Substitutions in a minibinder against the GMP synthase glutamine amidotransferase domain

The starting design was a 76-residue minibinder that laid its fourth and fifth helices against a mostly helical surface of the glutamine amidotransferase domain of Lacticaseibacillus GMP synthase. All structures and outcomes reported here were predicted by a model and, though plausible, were not verified by experiment.

Target sequence: MLTLDVFQHADSEGPGSITAWAEANDVTLRLHRPDLGARIQLLNPADLDGVIVLGGPQSVNDDDAWLAAERIIIRSLIKLGRPVVGICLGAQQIVRALGAAVTPLAAGEYGRTLVADEAGNSIPVFQWHGEGMASLPGSTPLFHNAAQANQGFTYHKRTLGLQFHLEWSRADQAALAATRPGTAALSAAETEAAAALLNQLLTATIL

Starting design: MRFIEELLQNEGLKAEVQEQLEKHAKKEGISVEELKEQLNEGIEKEDFGEEMKQLIREDPDLISHQARIIRNKMNQ

Modelled complex:
């Protein structure tokens, strides 16, 4: 039985559909809230089967000690060949941990947005980010769009980073979209497709 | 040979390991020799496997991380 440590950084940015994926695959999720004082700096990376780092309102460039502790855990697990998955802030933490830059964007991406996979298929996803991640040397690109060359990548086969959200319910998306004019949630069908894509990516990376 | 001394005898690692020891010892208000003793004792007490030791060789930032874990256990 795999146990994945999940780092959640805001009440509203939980694991979403990852919970159902974990249940379907006999994976245990152990949730931590470093933003609320969980002492992840006391986790020994050699004891962890893998990690999922979720989104949050923080920046990788903030001075919070737990951000640095996450990056130490990320680097250690990558070196051990163990699964690491990062979503939004979590993807940016992977990029930062491996030495590539994360920098503010002039405009950001908010709401329903299109990304392209490497075969050229257009995929609707939900975005909510004001910083972008540089291309990570040694990574395999998975997703891009005109706004950002690095929308998603794998690194050393068992590390996955996604700048956008595939894990959120339509209700969660709609709640955020309501706060910002000109943004939209994914449709119900698009949300189901997003969850299915995430399941495929998690299965390929973790299992 | 004890693990921290092994690291300090490795020519490719010793400068960075020494820097990590000095930074953490200063932060904790103890001598570098006291920190080395605490680390070696904790590593031996917890029976660190070769996997964890190799991680530390590859990323000496883990010295500070491990020192925090070991000190927390000493205080319990």

On binder helix 4, Glu51, Leu55 and Glu58 covered a patch formed by target Ser76, Lys79, Leu80 and Arg82. Binder Asp59, in the following loop, and Asp61, on helix 5, both formed salt bridges with target Arg75. Further along helix 5, Leu62 and His65 rested on target Ile72, while Gln66, Ile69 and Asn72 reached the target stretch from Arg39 to Asn44. Each trial was compared with the working design, the best variant up to that point.

Trial 1. The substitution I69Y, on helix 5, greatly reduced predicted binding. Binder Ile69 had packed against target Leu42 and Asn44. The larger aromatic ring may have been hard to accommodate in this design, but the variant could not be placed reliably on the target. The starting design was kept.

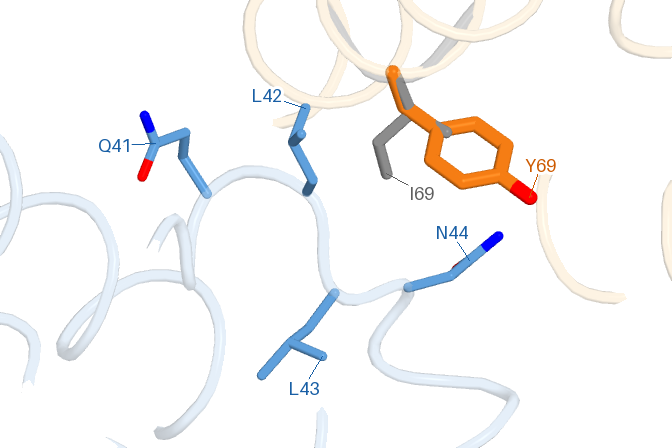
I69Y overlaid on the earlier design's pose near target Leu42 and Asn44, with the old side chain in gray, the new one in orange and target residues in blue. Throughout, dashed lines are the polar contacts of just the one model drawn; some don't hold up in repeat predictions, and the text doesn't count them.

Trial 2. L62Q and H65S together were expected to hurt badly and were discarded. Binder Leu62 had contacted target Ile72, while His65 lay against target Gln41 and Ile72 and hydrogen-bonded to the backbone of Gln41 and Leu43. No dependable binding mode emerged, plausibly because polar glutamine and short serine covered this partly hydrophobic surface poorly.

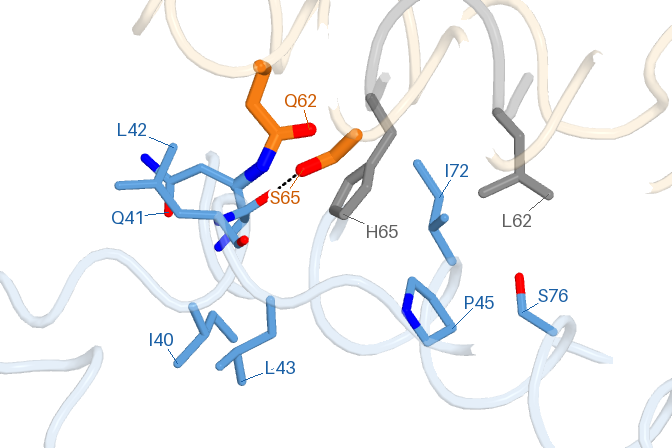
L62Q and H65S beside target Gln41, Leu43, Pro45 and Ile72.

Trial 3. With F48I and E51M, predicted binding was sharply reduced, so neither was kept. Binder Phe48, in a loop, had made no consistent contact, whereas Glu51 lay against target Leu80 and paired with Arg82. Methionine cannot form that salt bridge, which may have contributed, although the variant's position was uncertain.

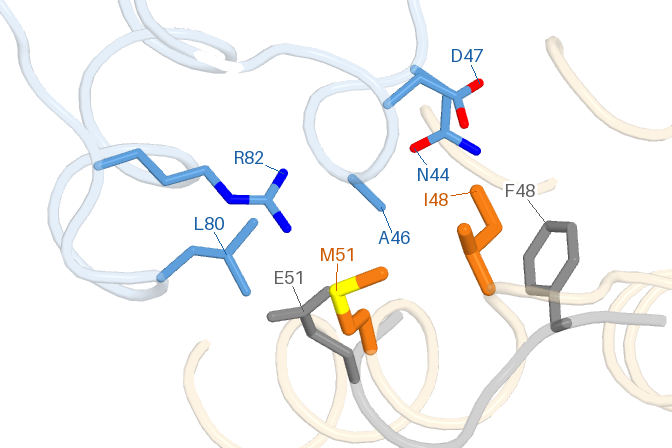
F48I and E51M near target Ala46, Leu80 and Arg82.

Trial 4. R68T, on helix 5, improved predicted binding and entered the working design. Both the long, positively charged arginine and the small, neutral threonine only grazed target Gln41 and Leu42, so the contacts did not explain the gain.

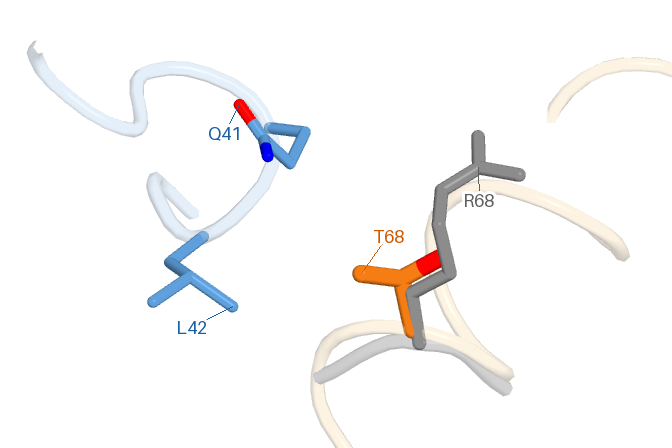
R68T next to target Gln41 and Leu42.

Trial 5. H65I combined with N72K was expected to reduce affinity substantially, and both were dropped. Binder His65 had nestled among target Gln41, Ile72 and Ile73, and binder Asn72 had touched target Leu42. The new complex was poorly defined. An isoleucine side chain cannot reproduce histidine's hydrogen bonds to the target backbone, which was one possible cause.

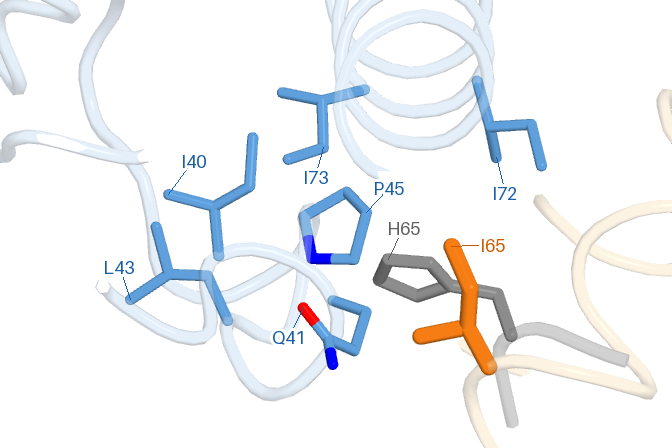
H65I among target Gln41, Leu43, Ile72 and Ile73.

Trial 6. M52N and E58Y, both on helix 4, reduced predicted binding and were not retained. Binder Asn52 gained a hydrogen bond to target Asn44, which methionine had only brushed. Binder Tyr58 still lay against target Lys79 but lacked glutamate's salt bridge to it. Elsewhere, binder Leu55 gained contact with target Ala46, and binder Asp61 lost contact with target Ile72. The losses may have outweighed the gains.

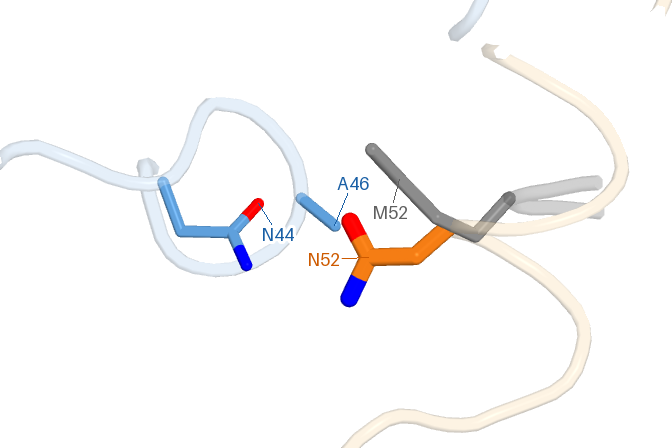
M52N beside target Asn44 and Ala46.

Trial 7. I69Y, now made in the design carrying Thr68, greatly reduced predicted binding and was set aside. Isoleucine's packing against target Leu42 and Asn44 again gave way to an uncertain arrangement. Shortening the neighbouring binder residue was apparently not enough to accommodate tyrosine.

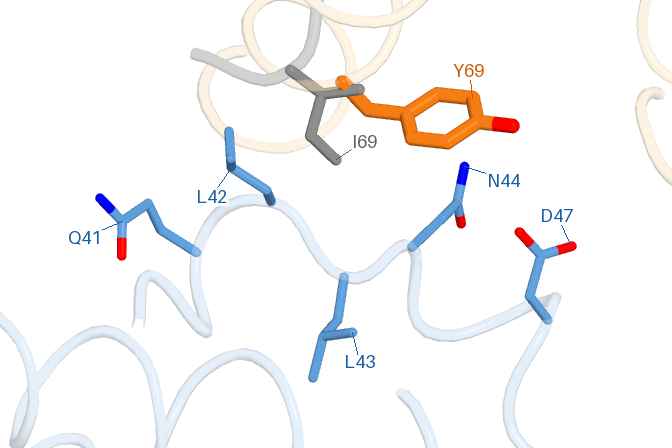
I69Y near target Leu42, Asn44 and Asp47.

Trial 8. Q66L, on helix 5, was expected to hurt severely, and the glutamine stayed. Its amide had hydrogen-bonded to target Asn44, and the leucine variant had no reliable placement. Leucine is similar in size but nonpolar, suggesting that polarity mattered beside this target loop.

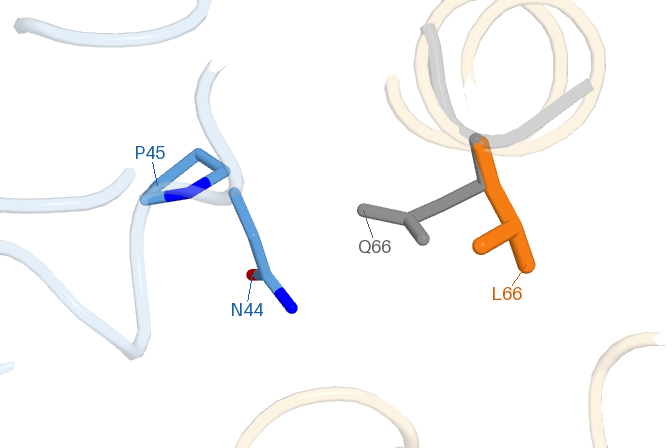
Q66L with target Asn44 and Pro45.

Trial 9. E58K reduced predicted binding by a wide margin and was rejected. Binder Glu58 had both lain against target Lys79 and formed a salt bridge with it. The new contacts could not be established, but reversing the charge probably turned an attraction into a repulsion.

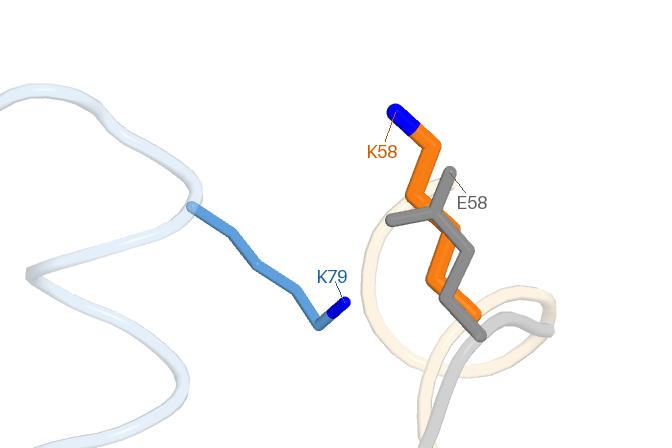
E58K overlaid on the earlier design's pose beside target Lys79.

Trial 10. The pair D61L and I69E was expected to reduce affinity greatly, leaving the working design as it was. Binder Asp61 had touched target Ile72 and paired with Arg75, while binder Ile69 covered target Leu42 and Asn44. No trustworthy complex resulted. Removing the salt bridge, placing a charge beside the target leucine, or both could have been responsible.

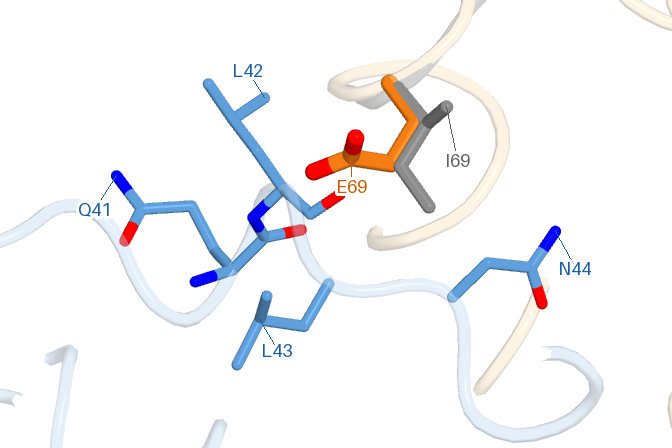
I69E superimposed on the earlier design's pose near target Leu42 and Asn44.

Trial 11. After D61G and H65Q, predicted binding was much reduced, and neither was carried forward. Glycine removed the side chain that had paired with target Arg75 and may have loosened helix 5. Glutamine can form hydrogen bonds, but perhaps could not match the histidine ring's fit against target Gln41, Ile72 and Ile73. The variant's own contacts remained unresolved.

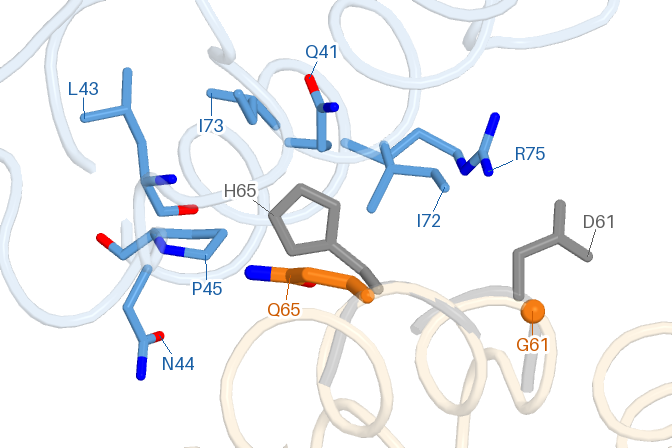
D61G and H65Q on the earlier design's pose, with target Gln41, Leu43, Ile72 and Arg75.

Trial 12. L55F with E58F was expected to hurt markedly and was not adopted. Binder Leu55 had sat against target Lys79 and Leu80, next to the salt bridge between binder Glu58 and that lysine. The binder no longer had a well-defined position. Two bulky rings may have crowded this patch while also removing a complementary charge.

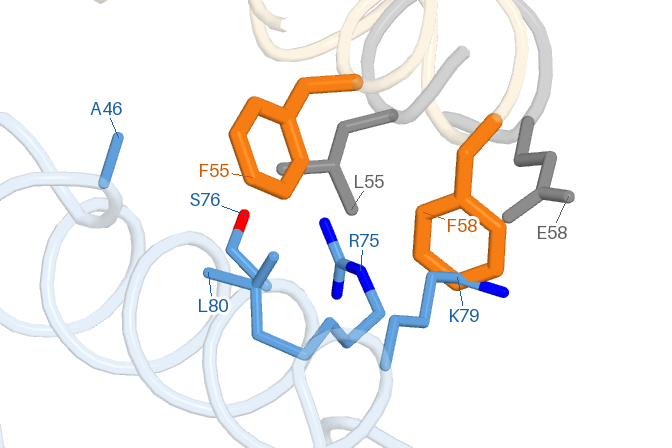
L55F and E58F on the earlier design's pose, facing target Ser76, Lys79 and Leu80.

Trial 13. F48K and L62V greatly improved predicted binding, and both joined the working design. Binder Lys48 reached target Ala46, whereas phenylalanine had lacked a steady partner. Binder Val62 packed against target Ile72, which Leu62 had only skimmed in the preceding working design. These contacts may have offset the loss of binder Asp61's contact with target Ile72 and the new lysine's proximity to positively charged target Arg82. Neither substitution was tested alone.

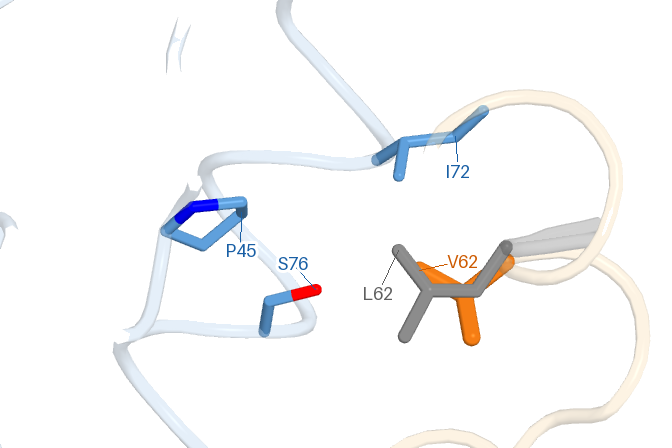
L62V beside target Pro45, Ile72 and Ser76.

Trial 14. H65I together with I69D strongly reduced predicted binding, and the pair was discarded. The variant, which could not be positioned with confidence, lacked the histidine that had bonded to the backbone of target Gln41 and Leu43. Aspartate also introduced a charge where isoleucine had met hydrophobic target Leu42. Either change could have destabilized the interface.

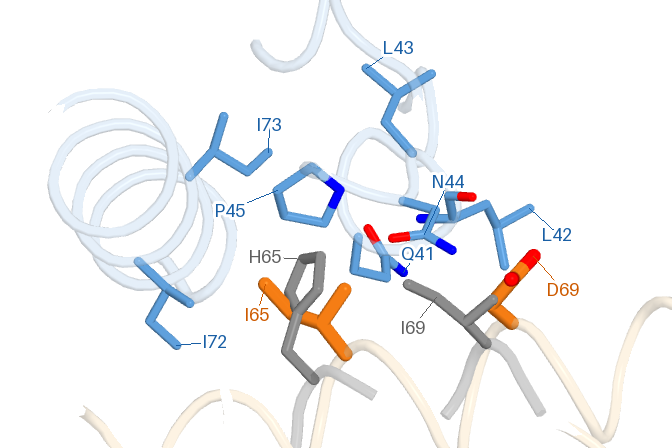
H65I and I69D near target Gln41, Leu42, Asn44 and Ile72.

Trial 15. K48E and D59E were expected to reduce affinity considerably and were left out. Binder Lys48 had contacted target Ala46, and binder Asp59 had paired with target Arg75. Glu48 may have been repelled by target Asp47, or the longer Glu59 may have misaligned the salt bridge. The modelled complex was too uncertain to tell.

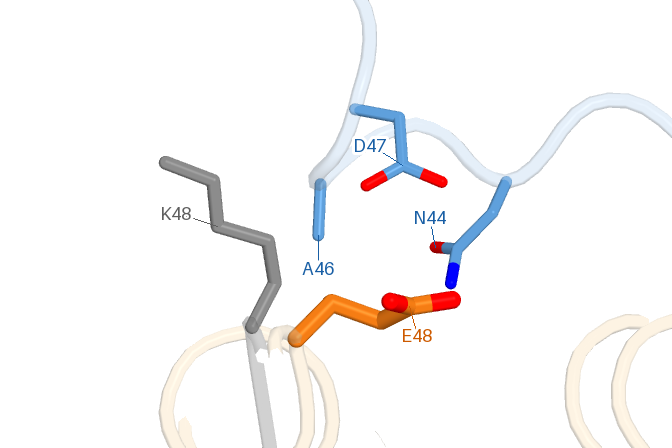
K48E overlaid on the earlier design's pose near target Asn44, Ala46 and Asp47.

Trial 16. With E58D and N72K, predicted binding was reduced, and the working design stood. Binder Asp58 still met target Lys79, and binder Lys72 still met target Leu42, so the contacts offered no clear explanation.

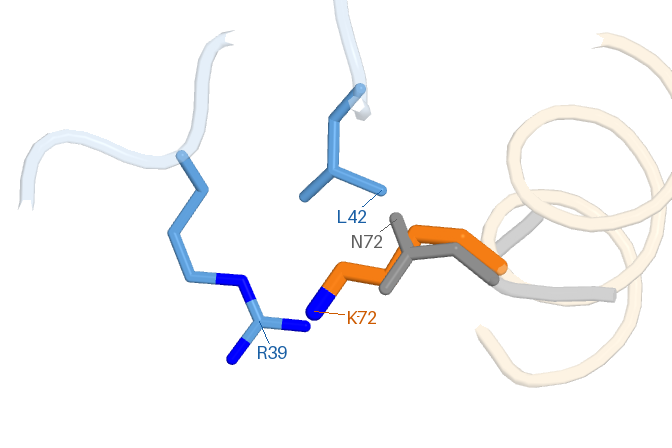
N72K beside target Arg39 and Leu42.

Trial 17. E46N with I69Y was expected to enhance affinity, and both were kept. Binder Glu46, in a loop, had been close to the like charge of target Asp47, whereas neutral Asn46 lightly touched target Asn44. Binder Tyr69 rested on target Asn44 without isoleucine's packing against Leu42, and the binder's own Asp47 came near target Asp47. Because I69Y alone had twice been unfavorable, its acceptance probably depended on E46N, on the earlier F48K and L62V, or on a combination of these.

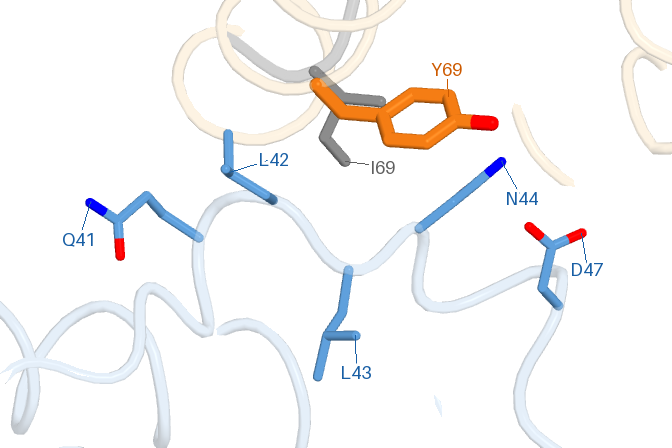
I69Y with target Gln41, Leu42, Asn44 and Asp47.

The best design overall came from trial 17 and carried E46N, F48K, L62V, R68T and I69Y. Its interface was modelled with confidence, and its predicted binding was greatly improved over the start.

Final design: MRFIEELLQNEGLKAEVQEQLEKHAKKEGISVEELKEQLNEGIEKNDKGEEMKQLIREDPDVISHQATYIRNKMNQ

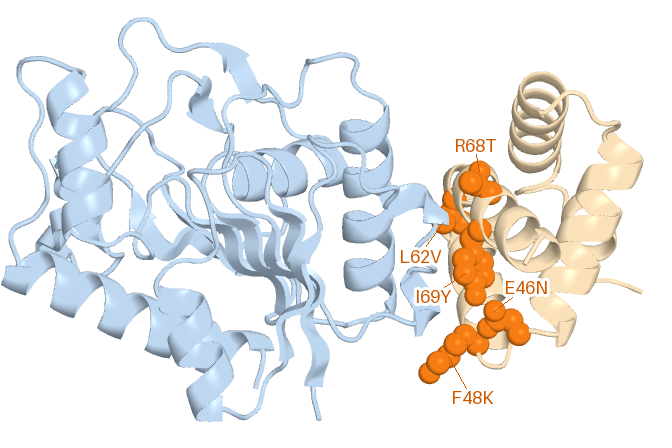
The whole final complex, with the target in pale blue, the binder in pale orange and side chains differing from the start as orange spheres.

Taken together, the predictions favored acidic binder residues opposite the target's basic ones: Glu58 at Lys79, and Asp59 and Asp61 at Arg75. They also favored modest aliphatic side chains, with binder Leu55 on target Ser76 and Leu80, and binder Val62 on target Ile72. Binder His65 supplied both ring packing and hydrogen bonds to the target backbone, and every variant lacking it fared far worse, though each carried a second substitution. Binder Glu51 on target Leu80 and binder Asn72 on target Leu42 flanked these contacts.

Single substitutions supported glutamate over lysine at binder position 58, threonine over arginine at 68, and glutamine over leucine at 66, although Gln66 was not among the final contacts. Paired substitutions suggested a neutral residue at binder position 46 and lysine at 48, while position 69 suited isoleucine or, in the final background only, tyrosine. The predictions argued against a positive charge facing target Lys79 and, less directly, against removing an acid from beside target Arg75, placing aromatic rings at binder positions 55 and 58, or putting an acid at 69.